# Tuning a nanobody against a Myb-like domain

The target is a Myb-like domain-containing protein from Emiliania huxleyi, and the sequence used here may represent just one domain of it.

Target sequence: MSWSAEEDEVIVTAVRELGPRWCAVAARLPSRTDQAIRNRWNRLQQRARVQARQAHNMQAMMHSAAGLVGGIGQPGLHT

The binder is a 118-residue nanobody (VHH), starting from this sequence: QVQLQESGGGLVQAGGSLRLSCAGSGRTDLIEHIAWFRQAPGKEREFVSSINWDNGFTVYRDSVKGRFTIARDNAANAVYLQMNSLKPEDTAVYYCAAHPKYSNPEYWGQGTQVTVSS

Structure prediction before any mutation:
Amino acid sequence: MSWSAEEDEVIVTAVRELGPRWCAVAARLPSRTDQAIRNRWNRLQQRARVQARQAHNMQAMMHSAAGLVGGIGQPGLHT
Amino acid sequence: QVQLQESGGGLVQAGGSLRLSCAGSGRTDLIEHIAWFRQAPGKEREFVSSINWDNGFTVYRDSVKGRFTIARDNAANAVYLQMNSLKPEDTAVYYCAAHPKYSNPEYWGQGTQVTVSS
């Protein structure tokens, strides 16, 4: 069962207001069970952690690349 | 099956700091999150902060983020809430709660009073 961006935002907002109380969060998303919402929250947190780690690794790589004279220039985030 | 005991409340001047502790006992293997809630006179109980018991992920209410820190004390099997830059609006009874991994009941402590004077 796919999750919409709107549903994800409801979950994130509700957890900040109510805490990780899945029955209470489920009242704001009545088409989903508390267990499904818990599982989705955990995946959203894991995705955010992976994204943060990837951003850190890219910054470290850009620092190392900038120190290599004659190596690869700026990473390809520029157009 | 889980018992929670809060400690560390008291009276403090605005701008000061206080550390609350929440000690858990019993079936702590069932706990997913430990959270702090607070209730001021005439107001509804509100979420303050939580920490995942196993992996340490934290959540903060926006109004306390940057001032309060929740952490697990590995040595004492406990969770604490470090409250810095306290304001009179932080005055409340603070409750520790355990949120189970599944549809098990929530467990609540007895509460500890925090009073921040001007």

The site of interest includes the target's G19–P20–R21 loop, the helical residues on either side of it, and a helical surface running from D34 to R49. Numbering is sequential along each chain and follows no antibody convention. All structures and binding outcomes here are predictions, with no experimental measurements behind them.

Each mutant is made from the parent, meaning the best design so far.

## The binder's CDR2 and its neighbours

The first mutant, E32Q+F57E+V59M, neutralizes an acid in CDR1 and, in CDR2, trades an aromatic ring for an acid and lengthens a valine. The starting design has no reliable placement on the target, so what its residues touch is unknown. In this model, the mutations appear to leave the binder worse at binding the target. The mutant's placement is also uncertain, and no single mutation can be blamed.

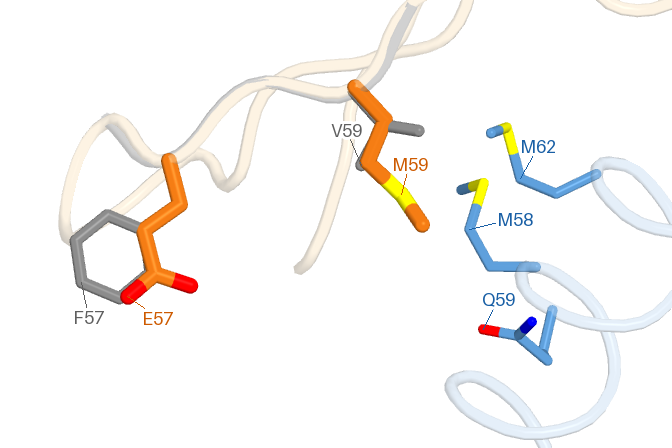
V59M and F57E with target M58, Q59 and M62, with the parent laid onto the mutant's pose; old side chains are gray, new ones orange and target residues blue. In every panel, a dashed line is a polar contact in that particular model; a bond that most other predictions lack is treated as absent in the text.

V59L+K101D slightly enlarges the same valine and reverses a charge in CDR3. Swapping in this pair is predicted to leave the nanobody a weaker binder. There are no dependable contacts to explain why.

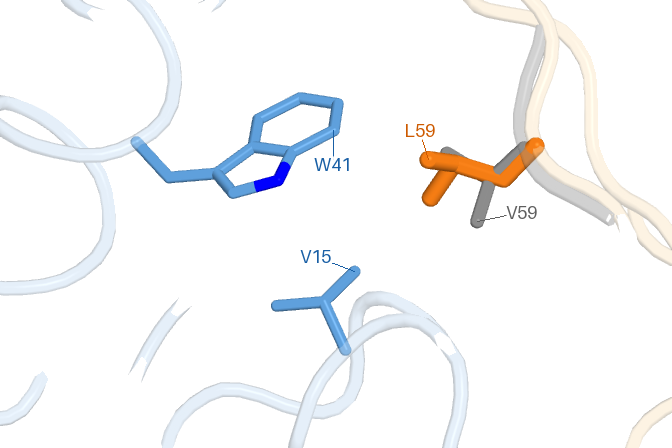
V59L with target V15 and W41, with the parent overlaid on the mutant's pose.

H33N+S50K+F57L removes a ring from each of CDR1 and CDR2 and puts a long, positive side chain in place of a small CDR2 serine. As a variant of the parent, it is a weaker predicted binder. Its position on the target is unresolved, and the effects of size and charge cannot be separated.

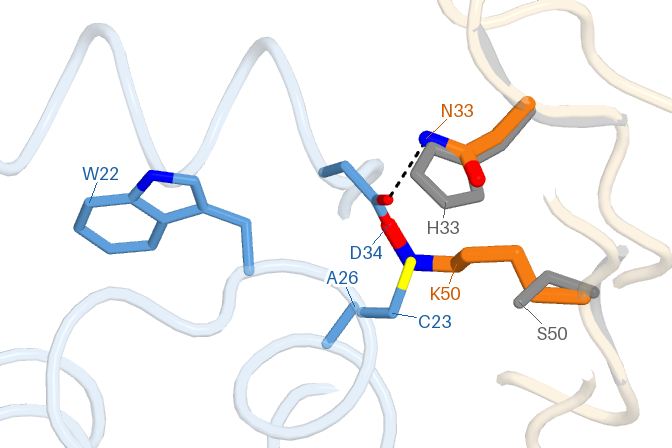
S50K and H33N with target W22, C23, A26 and D34, shown in the mutant's pose.

E32K+S50I reverses the CDR1 charge and makes position 50 branched and hydrophobic. Benchmarked against the parent, this mutant ranks lower for predicted binding. Again, no trustworthy interface emerges.

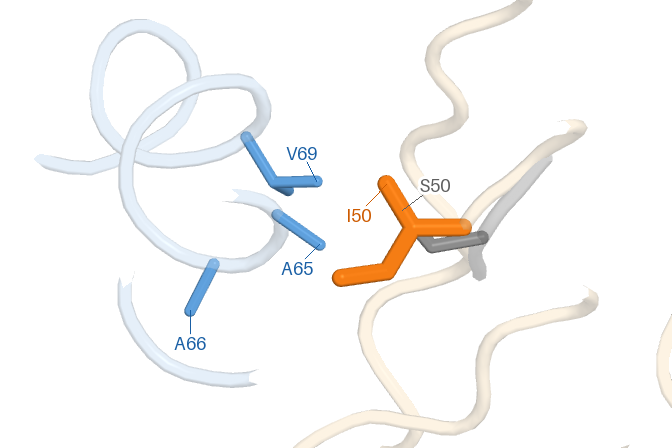
S50I with target A65, A66 and V69, shown in the mutant's pose.

E32V+F57W+V59Q makes position 32 nonpolar, enlarges the ring at 57 and makes 59 polar. After these mutations, the binder is expected to lose affinity relative to the parent. The modelled complex is too uncertain to supply a reason.

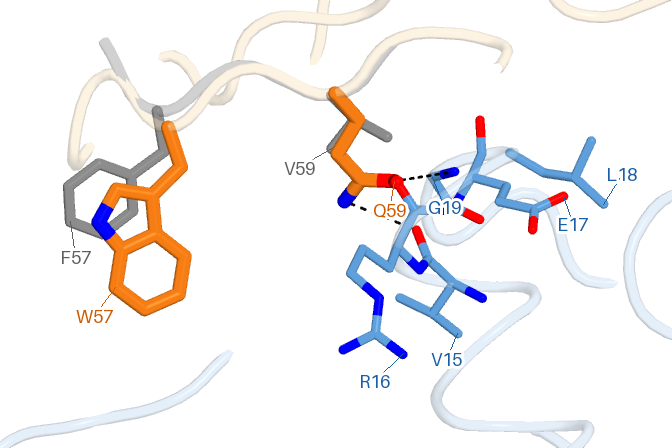
V59Q and F57W with target V15 through G19, shown in the mutant's pose.

S50K now appears alone, without its earlier companions. According to the prediction, this mutant binds the target worse than the parent. It has no settled placement, but together with the earlier lysine and isoleucine mutants it suggests that position 50 has little room for a larger side chain.

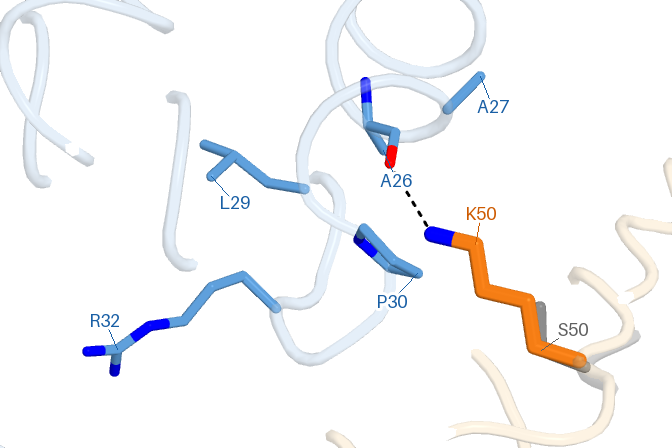
S50K with target A26, A27, L29, P30 and R32, shown in the mutant's pose.

F57H+V59L gives CDR2 a smaller, more polar ring and a longer aliphatic side chain. In the model, the pair appears to weaken binding. No reliable contacts are available to show which change matters.

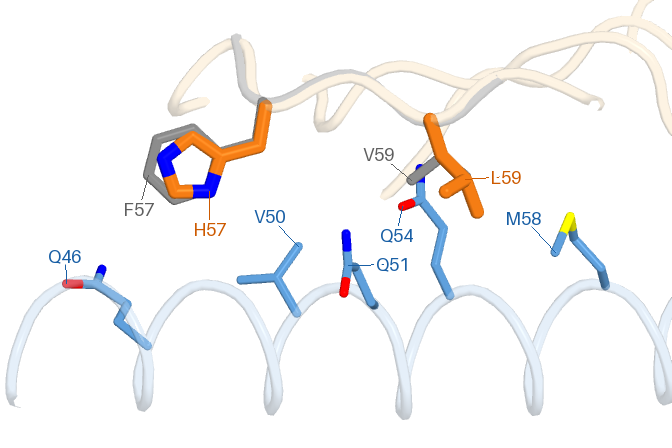
F57H and V59L with target Q46, V50, Q51, Q54 and M58, shown in the mutant's pose.

## The binder's CDR1 and nearby positions

E32M replaces the CDR1 glutamate with an uncharged side chain of similar length. The parent is still the starting design, whose contacts are unknown. Swapping in methionine is predicted to make a weaker binder. Its docking remains uncertain, but this isolated change suggests that length cannot stand in for the carboxylate.

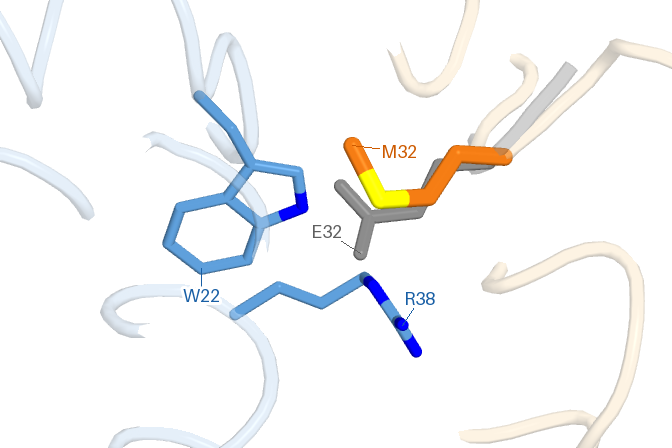
E32M with target W22 and R38, shown in the mutant's pose.

E32D+S103T shortens the acid and adds a methyl group to a CDR3 serine. This mutant is predicted to be about as effective a binder as the parent, and it is not carried forward. It too lacks a reliable placement. The tie fits a preference for negative charge at 32, although S103T could mask an effect.

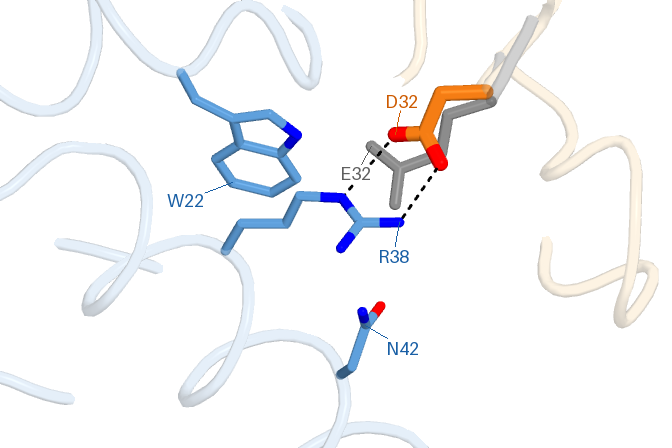
E32D with target W22, R38 and N42.

V59Y+H99P puts a large aromatic in CDR2 and a proline in CDR3. Against the parent, the mutant ranks lower for predicted binding. Proline restricts the backbone and tyrosine needs space, but without a credible complex neither explanation can be confirmed.

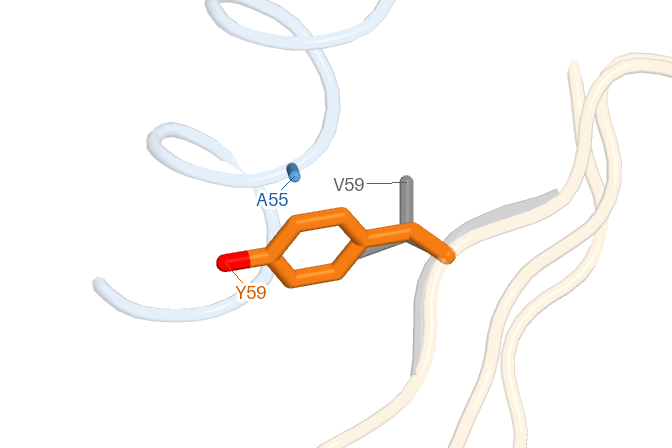
V59Y with target A55, shown in the mutant's pose.

H33F keeps a ring at this CDR1 position while removing its nitrogens. After H33F, the binder shows a computed loss in affinity. Its placement is unresolved, so it is only an inference that histidine's polarity or smaller size matters.

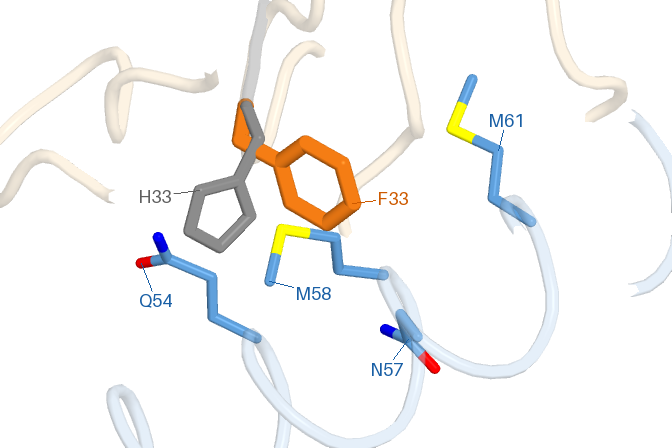
H33F with target Q54, N57, M58 and M61, shown in the mutant's pose.

## CDR3, CDR2 and the target's helical surface

T58E+K101A+Y102L adds an acid to CDR2 and, in CDR3, removes a positive charge and trades tyrosine for leucine. None of the old residues has an identifiable target partner. According to the prediction, this mutant binds better than the parent, and it becomes the new parent.

The binder now has a defined position. Its A101 rests against target R38, and its L102 nestles among target W22, D34, Q35 and R38. Binder E58 only grazes target H78. Removing lysine may relieve repulsion from R38, while leucine may suit the tryptophan ring and the nonpolar parts of the surrounding side chains. The three mutations arrive together, so the credit is shared.

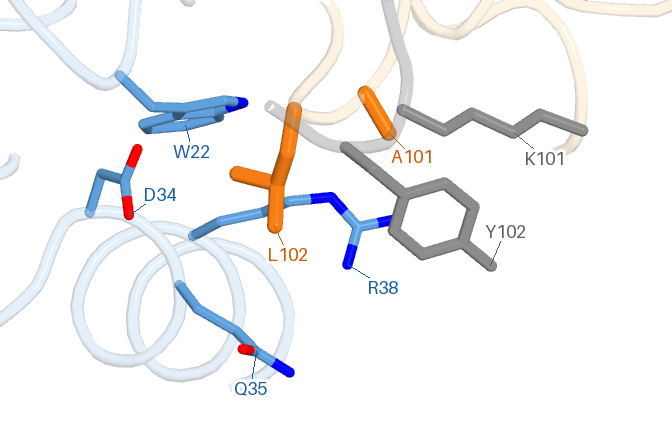
Y102L and K101A with target W22, D34, Q35 and R38.

N55Q lengthens a CDR2 amide side chain by one carbon. In the parent, N55 lies against target R49 and forms a backbone hydrogen bond with it. In this model, N55Q appears to leave the binder better at binding the target, and it is carried forward.

Q55 keeps the hydrogen bond but gives up the packing, while binder F57 gains contact with target Q46. A backbone bond can survive a change of side chain, and the benefit may come from a small adjustment of the loop that seats F57 better.

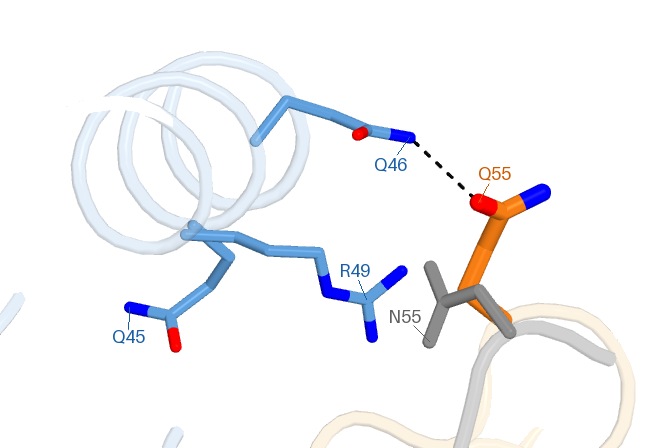
N55Q with target Q45, Q46 and R49.

## Around the target's P20 loop and R38

N52S+H99W shrinks a CDR2 residue that only brushes target N42 and enlarges a CDR3 residue that sits against target P20 and R21. Swapping in this pair is predicted to make a far stronger binder, which becomes the parent.

S52 has no persistent target contact. W99 still lies against P20 and R21 and adds a hydrogen bond to the P20 backbone. Elsewhere, binder F47 gains packing with target P20, binder R61 hydrogen-bonds to the backbone of target E17, and binder A101 regains contact with target R38. The hydrogen bond from binder E32 to target W22 is lost.

Tryptophan offers both a broad face for proline and an NH for a backbone carbonyl, which plausibly suits this loop. However, no mutant separates its effect from that of N52S.

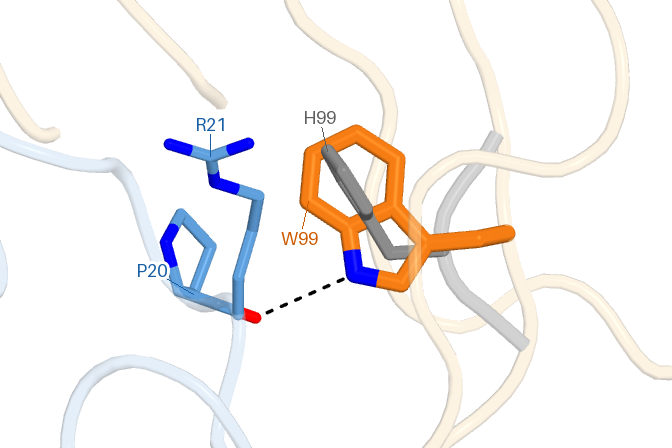
H99W with target P20 and R21.

E32K, this time alone, reverses the charge of the CDR1 residue that forms a salt bridge with target R38 in the parent. As a variant of that parent, it is a far weaker predicted binder and is dropped.

K32 finds no stable partner. Binder W99 also loses contact with target R21, and binder L102 with target D34. Replacing an attraction to arginine with a like charge probably unsettles the neighbouring CDR3 as well.

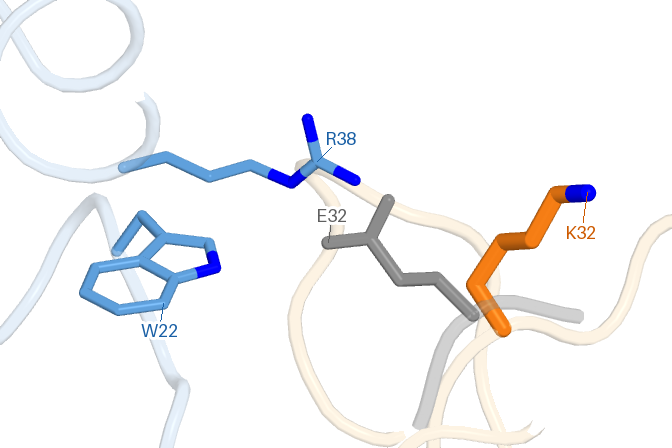
E32K with target W22 and R38.

E32Q+H33Q+V59Y alters both CDR1 and CDR2. In the parent, E32 pairs with target R38, H33 touches target P20 and hydrogen-bonds to W22, and V59 fits against target V15, R16 and W41. Benchmarked against the parent, this mutant ranks far lower for predicted binding and is not kept.

The binder can no longer be placed with confidence. Loss of the salt bridge, loss of the histidine ring and crowding by tyrosine could each contribute.

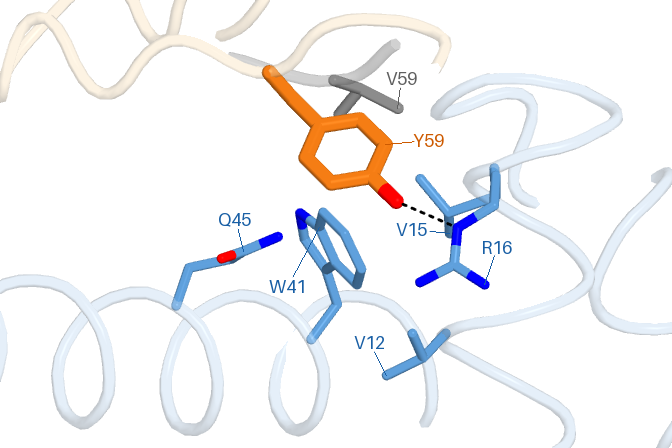
V59Y with target V12, V15, R16, W41 and Q45.

## The whole interface

The best design carries N52S+N55Q+T58E+H99W+K101A+Y102L. It is predicted to bind far better than the starting design, through a confidently modelled interface.

Final sequence: QVQLQESGGGLVQAGGSLRLSCAGSGRTDLIEHIAWFRQAPGKEREFVSSISWDQGFEVYRDSVKGRFTIARDNAANAVYLQMNSLKPEDTAVYYCAAWPALSNPEYWGQGTQVTVSS

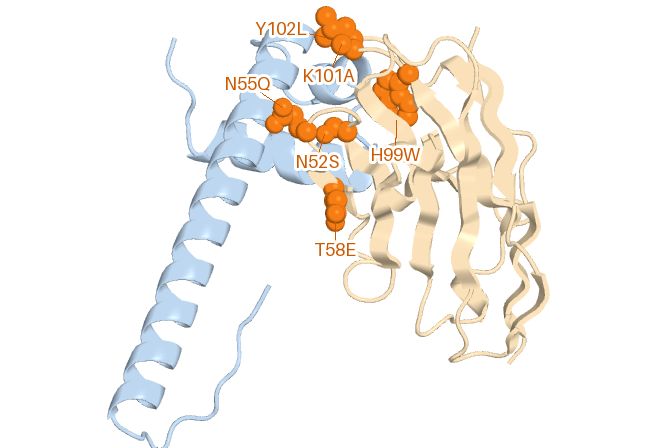
The final complex, with the target pale blue, the binder pale orange and the side chains that differ from the start as orange spheres.

Around target R38, the predictions favor an acid at binder position 32 to form the salt bridge, with a small A101 and an aliphatic L102 packed alongside. Every mutant that removes the acid ranks lower, while the one with aspartate roughly ties its parent.

At the target's loop, they favor rings that can both pack and hydrogen-bond: binder W99 bonds to the target's P20 backbone, and binder H33 to target W22. The framework contributes too, with F47 covering target R16 through P20, F37 joining CDR3's P105 against target R21, R61 reaching the target's E17 backbone, and D62 pairing with target R16. These supporting positions are untested by mutation.

In CDR2, the favored design keeps a small S50 against target P20, an aromatic F57 along target W41, Q45, Q46 and R49, and a compact, hydrophobic V59 by target V15, R16 and W41. Binder Q55 and G56 hold target R49 through backbone hydrogen bonds. All mutants that replace F57 or V59 rank lower, though none isolates either position.

The changes that the predictions most clearly disfavor in the binder are a positive or neutral residue at 32, phenylalanine at 33 and lysine at 50.